# Substitutions in an antibody Fv modelled against 8-oxo-dGTP diphosphatase

The target is 8-oxo-dGTP diphosphatase from Planctomycetota: MIGVVVREGRFLLIRRSAHVVAPRYYCFPGGGIHPGESEEEALVREFREELAVEVRPIRKIWRSVTPWQVQLSWWSAEIRGETCPTPNPAEVESVHWTTADEMANLPDSLPSNFEFLQAFRNGLIALRVEDAI

The starting VH and VL, each numbered sequentially, are: VH: QVQLKQSGAELMKPGASVKISCKATGYTYTFYYMEWVKQRPGHGLEWIGEILVGVGHANYNEKFKGKATLTADTSSNTAYMQLSSLTSEDSAVYYCARTPGFYFGSPAPKVEIFWGQGTSVTVSS VL: DIQLTQSPASLSASVGETVTITCRASGNLLDLLAWYQQKQGKSPQLLVYNANNLADGVPSRFSGSGSGTQYSLKINSLQPEDFGNYYCQHLDPGSWTFGGGTKLELK

The predicted pose of the binder on its target:
């Protein structure tokens, strides 16, 4: 599952560390769901692990399908309180707040970023007031 | 079911340029990386670079910067590689390859790799 | 960039023997190592992915093992169709690296 956090028209992206698969590529925060874990529980755990923040999952805003036919759930979320995302250097090199236009022009981006952006710009993904601050 | 079909063999003169194609058919996503690989007789396999089909961003092995140029046509699902200023060192079989093994940065539970049939480029003396 | 050192460069063996080919990496591959067989005039064929998973249709006499920086391909009870070239590869987006290859010849 994948987390979408938006602040002032900017999406929260990470740059992956040198120590993980697809090193130094840009992507949204997220990861796999553990056995017995809900999508919301996985989202909270992944943000805690990757960025040392607590998030509140808001709603599922989109569903995509991987090339190997696994569904990915995309959730809007908000960071609890005023904490700043702090990269876990084992997994995350840096944090980035990007507009849609900035995201479109990032080199070294994962294909899922562009599928999200295409769906967002085509109106398939609608962010509501409760999804953005 | 994904198939990669490459353009035919090329016989070229030194100093010329050549452009070879790789057309993907079957079920594919709009945005994916296509990889290019060189194999000279007796020299194993060398990665040339990759291009993000659907966008046009390319990453190169430093050894091939200035030699290879990667482009793509999203509407036809075709990737291209142009080789410039050909020398005898460029005589090789060139492969395109694709793996759907990453999408969001998680490895696929089962990896598949699709290879083109190869394109032979021969640069005459 | 990660470098792969594959050994031996060539190997002679008889039908029915067991052989092992090794691949050493200059850095941790996180098990993202693949093994290929390539016959003369053909595209590489995937044998093993993620260090120890057999690709579909690959006979069970092939097996991969290892982790970190040390990996091996083992072929039990060699068959005539097993002679050819073998390559290891770091199979990660944007960092494809191949070993130098091993030529497996009939003794």
């Amino acid at each position: 599952m994948i987390g979408v956090v938006v602040r002032e028209g900017r999406f929260l992206l990470i740059r992956r560390s040198a120590h993980v698969v697809a090193p130094r590529y840009y992507c949204f925060p997220g990861g796999g769901i553990h056995p017995g874990e809900s999508e919301e529980e996985a989202l909270v755990r992944e943000f805690r692990e990757e960025l040392a923040v607590e998030v509140r999952p808001i709603r599922k805003i989109w569903r995509s399908v991987t090339p190997w036919q696994v569904q990915l759930s995309w959730w809007s979320a908000e960071i609890r309180g005023e904490t700043c995302p702090t990269p876990n250097p084992a997994e995350v090199e840096s944090v980035h707040w990007t507009t849609a236009d900035e995201m479109a022009n990032l080199p070294d981006s994962l294909p899922s970023n562009f599928e999200f952006l295409q769906a967002f710009r085509n109106g398939l993904i609608a962010l509501r007031v409760e999804d953005a601050i | 079911q994904v198939q990669l079909k490459q353009s035919g063999a090329e016989l070229m003169k030194p100093g010329a340029s050549v452009k070879i194609s790789c057309k993907a058919t079957g079920y594919t996503y709009t945005f994916y990386y296509m990889e290019w690989v060189k194999q000279r007789p007796g020299h194993g396999l060398e990665w040339i670079g990759e291009i993000l089909v659907g966008v046009g961003h390319a990453n190169y092995n430093e050894k091939f910067k200035g030699k290879a140029t990667l482009t793509a046509d999203t509407s036809s699902n075709t990737a291209y590689m142009q080789l410039s200023s050909l020398t005898s060192e460029d005589s090789a079989v060139y492969y395109c390859a694709r793996t759907p093994g990453f999408y969001f940065g998680s490895p696929a539970p089962k990896v598949e790799i699709f290879w083109g049939q190869g394109t032979s480029v021969t640069v005459s003396s | 960039d990660i470098q792969l050192t594959q050994s031996p460069a060539s190997l002679s063996a008889s039908v029915g023997e067991t052989v092992t080919i090794t691949c050493r990496a200059s850095g941790n591959l996180l098990d993202l190592l693949a093994w290929y067989q390539q016959k003369q005039g053909k595209s590489p064929q995937l044998l093993v992915y993620n260090a120890n998973n057999l690709a579909d249709g690959v006979p069970s006499r092939f097996s991969g093992s290892g982790s970190g920086t040390q990996y091996s391909l083992k072929i039990n009870s060699l068959q005539p169709e097993d002679f050819g070239n073998y390559y290891c590869q770091h199979l990660d987006p944007g960092s494809w690296t191949f070993g130098g290859g091993t030529k497996l010849e009939l003794k």

All structures and outcomes described here are computational predictions, and none has been tested experimentally.

## VH Tyr29Lys

VH Tyr29Lys, in CDR-H1, is predicted to weaken binding greatly. In the starting design, the first template, the tyrosine hydrogen-bonds to the backbone of target Val65 and Thr66 and lies against Thr66 and Pro67. The mutant cannot be placed reliably on the target, perhaps because a flexible, charged chain cannot replace the ring and its hydroxyl.

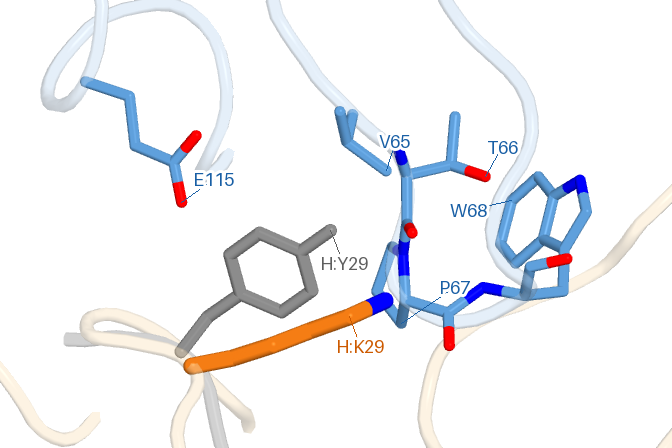
VH Tyr29Lys, overlaid on the template's pose near target Val65, Thr66 and Pro67, with the old side chain gray, the new one orange and target residues blue. These views use one predicted model apiece and draw its polar contacts as dashes; a bond that most other predictions lack is treated as absent in the text.

## VH Phe104Ala and Ser106Arg

Together, VH Phe104Ala and Ser106Arg in CDR-H3 have a positive predicted effect, and the mutant becomes the template. Phe104 rests against target Ile2, Gly30 and Leu72, whereas alanine makes a backbone hydrogen bond to Ser112. Ser106 only grazes target Trp68, while the longer arginine reaches Gly31. This mutant cannot separate the two contributions.

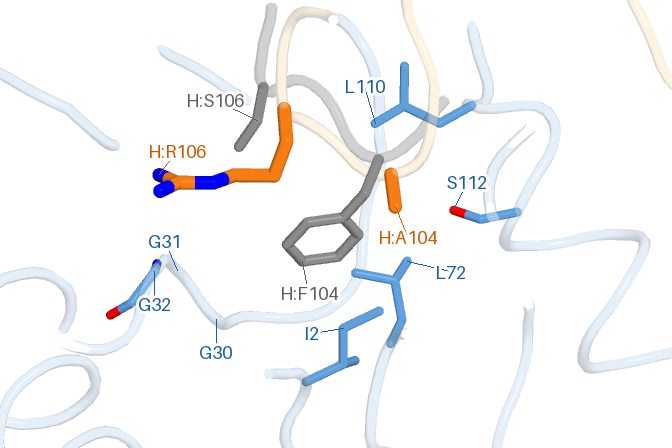
VH Phe104Ala and Ser106Arg with target Ile2, Gly30, Gly31, Leu72 and Ser112.

## VH Tyr103Asn

The predicted effect of VH Tyr103Asn is strongly negative. This CDR-H3 tyrosine sits among target Thr66, Pro67, Trp68, Leu72 and Ser112 and hydrogen-bonds to Glu115. Asparagine yields no dependable model of the complex. Although it can form hydrogen bonds, it probably lacks the reach and nonpolar surface this site needs.

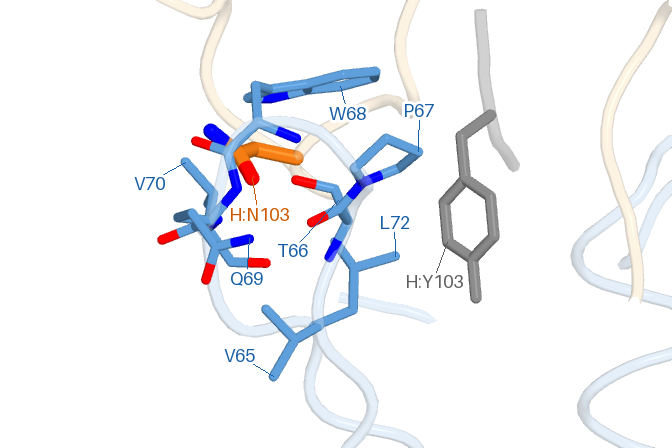
VH Tyr103Asn, overlaid on the template's pose near target Thr66, Pro67, Trp68 and Leu72.

## VH Pro100Asp

VH Pro100Asp is predicted to strengthen binding and is carried forward. Both residues touch target Pro67, so the local contact does not explain the gain. Elsewhere, VH Tyr103 gains contact with target Ser64, and VH Gly105 loses its backbone hydrogen bond to target Arg16. Removing the proline may let CDR-H3 settle differently.

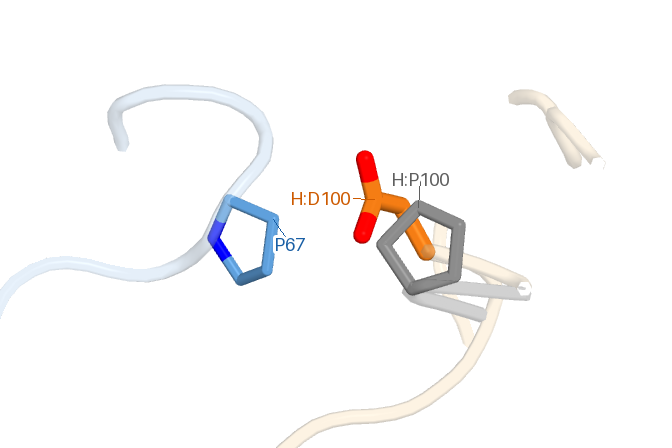
VH Pro100Asp beside target Pro67.

## VH Pro109Asn

With VH Pro109Asn, predicted binding weakens sharply. The proline, in CDR-H3, lies against target Trp68, and the mutant's position on the target is uncertain. Proline rings stack well on tryptophan and also restrain the backbone, so a polar, more flexible asparagine may sacrifice both benefits.

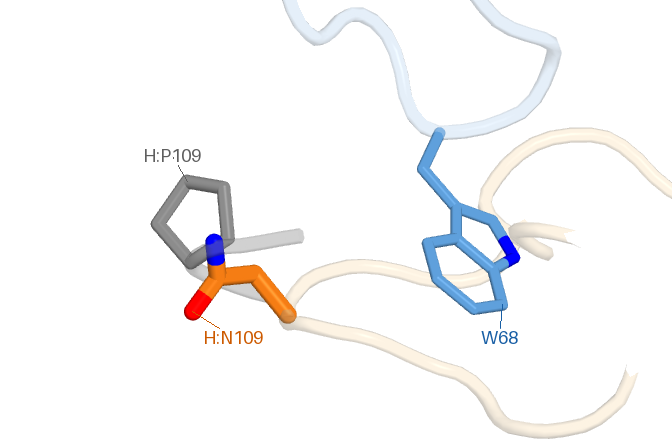
VH Pro109Asn beside target Trp68.

## VH Ala104Phe

Restoring the original residue through VH Ala104Phe has a large negative predicted effect. Alanine only brushes the target, while phenylalanine contacts its Ile2, Phe28 and Gly30. However, VH Tyr29, Leu52 and Asp100 lose contact with target Glu115, Pro111 and Pro67, respectively. In this template, which carries VH Asp100 and Arg106, the ring apparently fits only by disturbing the wider interface.

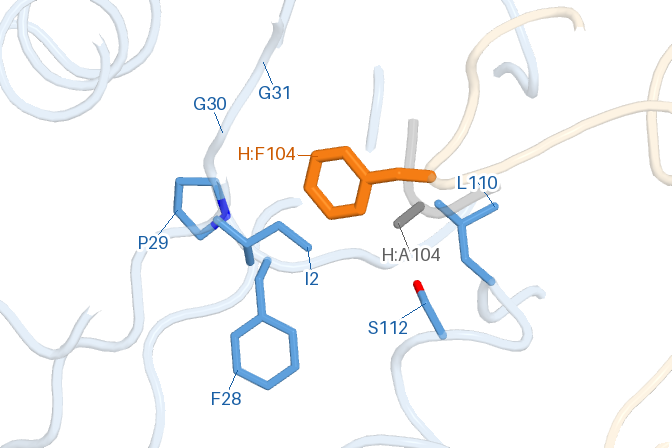
VH Ala104Phe with target Ile2, Phe28 and Gly30.

## VH Tyr103Pro

VH Tyr103Pro is predicted to weaken binding severely. The template's tyrosine now hydrogen-bonds to both target Ser64 and Glu115 while lying against Pro67, Trp68 and Leu72. The mutant has no credible docked arrangement. Like asparagine, proline probably leaves the aromatic site unfilled, and it may also distort the loop.

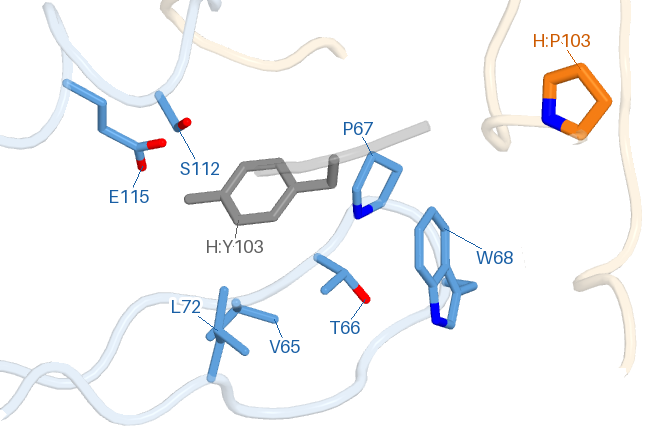
VH Tyr103Pro, overlaid on the template's pose near target Pro67, Trp68, Leu72 and Glu115.

## VH Pro107Phe

For VH Pro107Phe, in CDR-H3, the predicted effect is strongly negative. Proline scarcely meets target Trp68, whereas phenylalanine reaches Val21. Meanwhile, VH Tyr103 loses its hydrogen bond and other contact with target Ser64, VH Leu52 leaves target Pro111, and VH Glu50 comes close to the similarly charged target Asp108. The bulky ring may shift the Fv at a cost that outweighs its new contact.

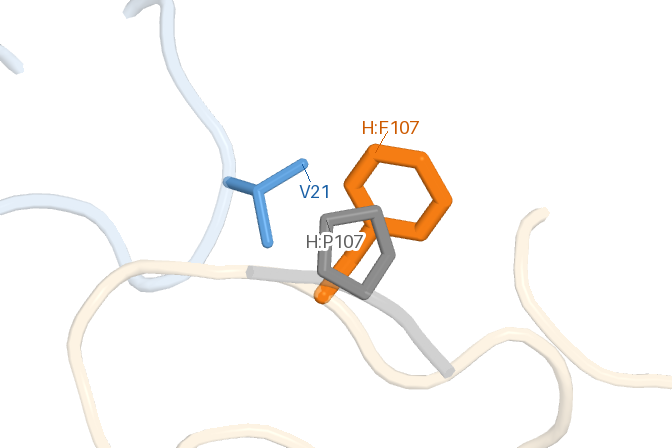
VH Pro107Phe beside target Val21.

## VH Phe31Val

Predicted binding is much weaker with VH Phe31Val. This CDR-H1 phenylalanine covers a helical patch formed by target Pro111, Phe114, Glu115 and Gln118. With valine, the complex cannot be modelled with confidence. Hydrophobicity alone seems insufficient, as a short, branched side chain is unlikely to span the patch.

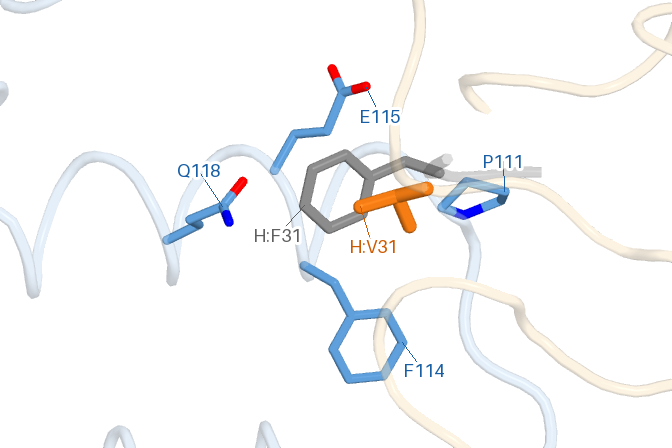
VH Phe31Val with target Pro111, Phe114, Glu115 and Gln118.

## VL Pro93Val

VL Pro93Val, in CDR-L3, has a positive predicted effect and joins the template. Proline touches target Val21 and Ala22, while valine keeps Ala22 and exchanges Val21 for Tyr25. A compact nonpolar group plausibly suits the space between the alanine methyl and the tyrosine ring.

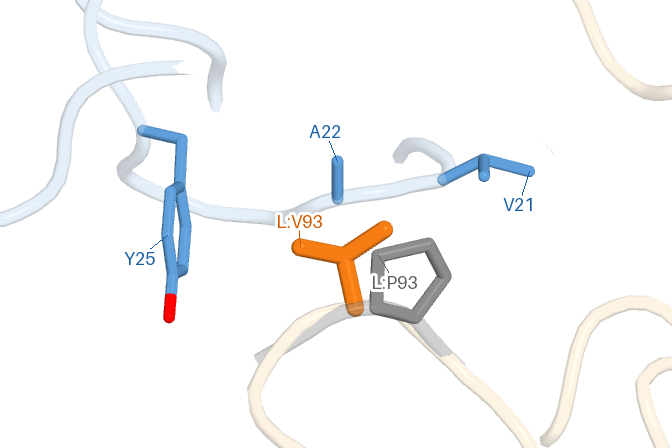
VL Pro93Val with target Val21, Ala22 and Tyr25.

## VH Tyr103Leu and Ala108Phe

Combining VH Tyr103Leu with Ala108Phe is predicted to weaken binding greatly. In the template, both CDR-H3 residues touch target Trp68, and the tyrosine hydrogen-bonds to target Ser64 and Glu115. The mutant finds no reliable placement. Leucine cannot make those bonds and phenylalanine may crowd Trp68. The other substitutions at position 103 suggest that losing tyrosine could suffice, leaving the effect of Phe108 unknown.

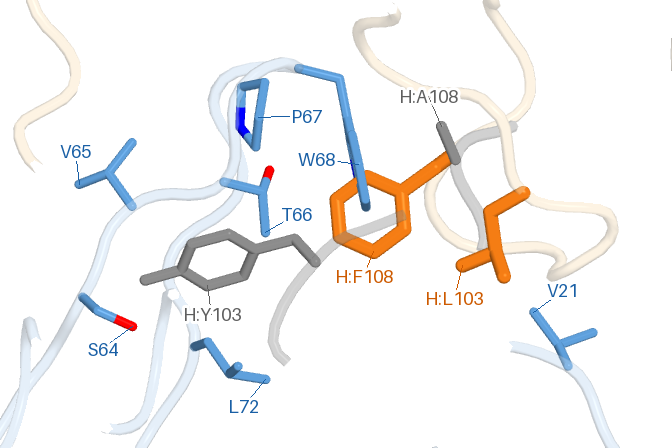
VH Tyr103Leu and Ala108Phe, overlaid on the template's pose near target Ser64, Pro67, Trp68 and Leu72.

## VH Phe102Met

The predicted effect of VH Phe102Met is essentially neutral, so the template keeps phenylalanine. The ring, in CDR-H3, contacts target Val21, and methionine extends this contact to Ala22 and Leu110. Either hydrophobic residue appears to suit this nonpolar surface, and the added contacts bring no clear benefit.

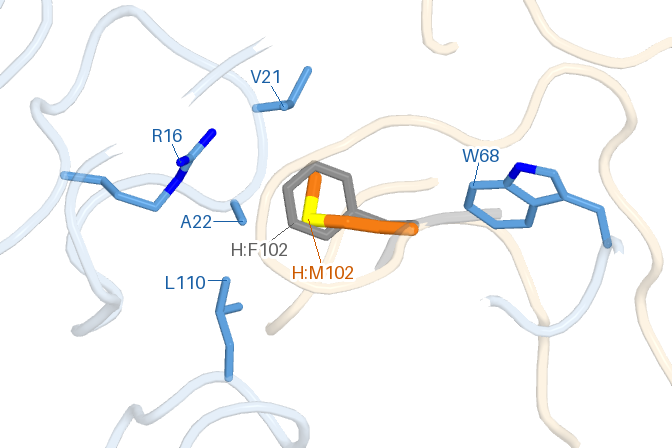
VH Phe102Met with target Val21, Ala22 and Leu110.

## VL Leu30Trp

VL Leu30Trp, in CDR-L1, is predicted to weaken binding considerably. Leucine lies against target Val20, whereas tryptophan rests on His19 and hydrogen-bonds to its backbone. VH Tyr29 also loses contact with target Glu115. The indole may be too large to preserve the aliphatic pairing with Val20, and its new bond does not appear to compensate.

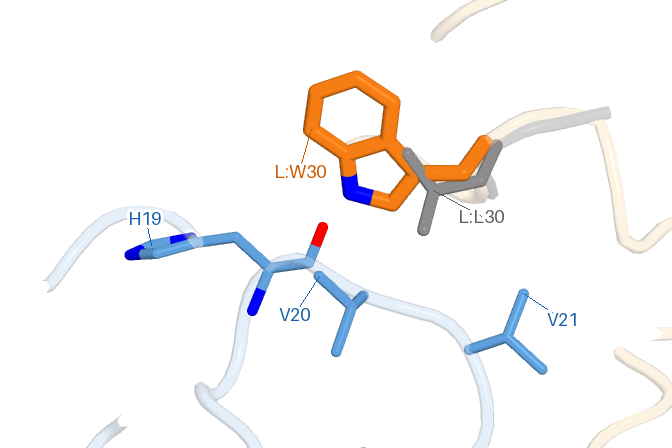
VL Leu30Trp with target His19, Val20 and Val21.

## VH Pro107Val

VH Pro107Val is predicted to strengthen binding, and this mutant becomes the template. The proline's marginal contact with target Trp68 gives way to contact with Val21, and VH Arg106 gains contact with target Leu72. Phenylalanine also reaches Val21 from here, so size probably makes the difference: valine gets there without the losses elsewhere that accompany the ring.

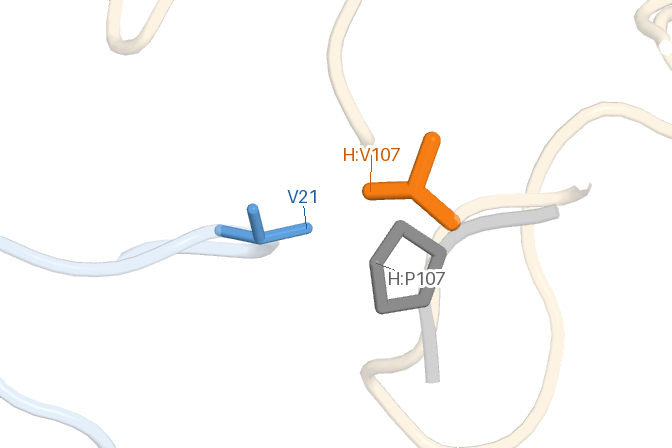
VH Pro107Val beside target Val21.

## VH Gly101Trp and VL Val93Tyr

The pairing of VH Gly101Trp with VL Val93Tyr has a negative predicted effect. Glycine, in CDR-H3, hardly touches target Trp68, while tryptophan contacts Val21. Tyrosine retains valine's contacts with target Ala22 and Tyr25 and adds Leu110 and Pro111. VH Phe102 gains target Ala22 and Leu110, but VH Val107 and VL Asp92 both lose contact with target Val21. The larger residues may displace well-placed neighbors, although neither substitution can be blamed individually.

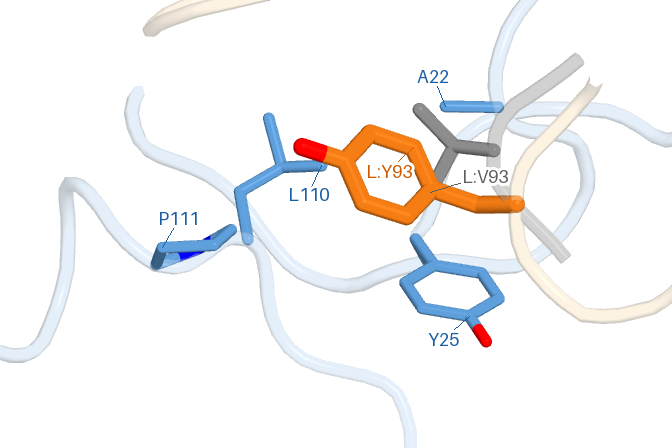
VL Val93Tyr with target Ala22, Tyr25, Leu110 and Pro111.

## The resulting design and the target's preferences

The best design carries VH Pro100Asp, Phe104Ala, Ser106Arg and Pro107Val, together with VL Pro93Val. Its interface is modelled with confidence, and it is predicted to bind much more strongly than the starting Fv.

Its sequences are: VH: QVQLKQSGAELMKPGASVKISCKATGYTYTFYYMEWVKQRPGHGLEWIGEILVGVGHANYNEKFKGKATLTADTSSNTAYMQLSSLTSEDSAVYYCARTDGFYAGRVAPKVEIFWGQGTSVTVSS VL: DIQLTQSPASLSASVGETVTITCRASGNLLDLLAWYQQKQGKSPQLLVYNANNLADGVPSRFSGSGSGTQYSLKINSLQPEDFGNYYCQHLDVGSWTFGGGTKLELK

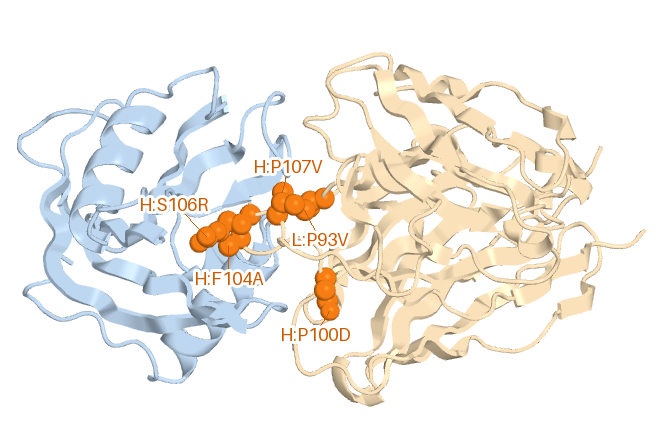
The whole final complex, with the target pale blue, the Fv pale orange and side chains that differ from the start shown as orange spheres.

The predictions favor an interface carried by aromatic anchors: VH Tyr103 against target Pro67, Trp68 and Leu72, with hydrogen bonds to Ser64 and Glu115; VH Phe31 on the helix bearing target Phe114; and VH Tyr29 beside target Pro67. They also favor keeping VH Pro109 against target Trp68. VH Tyr33 and Glu50 engage target Tyr25, and VH Leu52 and Val55 meet target Phe114, but these positions remain untested.

Around target Val20, Val21 and Ala22, the preference is for modest aliphatic side chains, namely leucine at VL 30 and valine at VL 93 and VH 107, while VH 102 accepts phenylalanine or methionine. Within CDR-H3, the models favor aspartate at 100 and alanine at 104, the latter alongside an arginine at 106 whose own contribution is unresolved. They argue against replacing the anchors with non-aromatic residues and against large rings at VH 104, VH 107 or VL 30, where new local contacts come with losses elsewhere in the interface.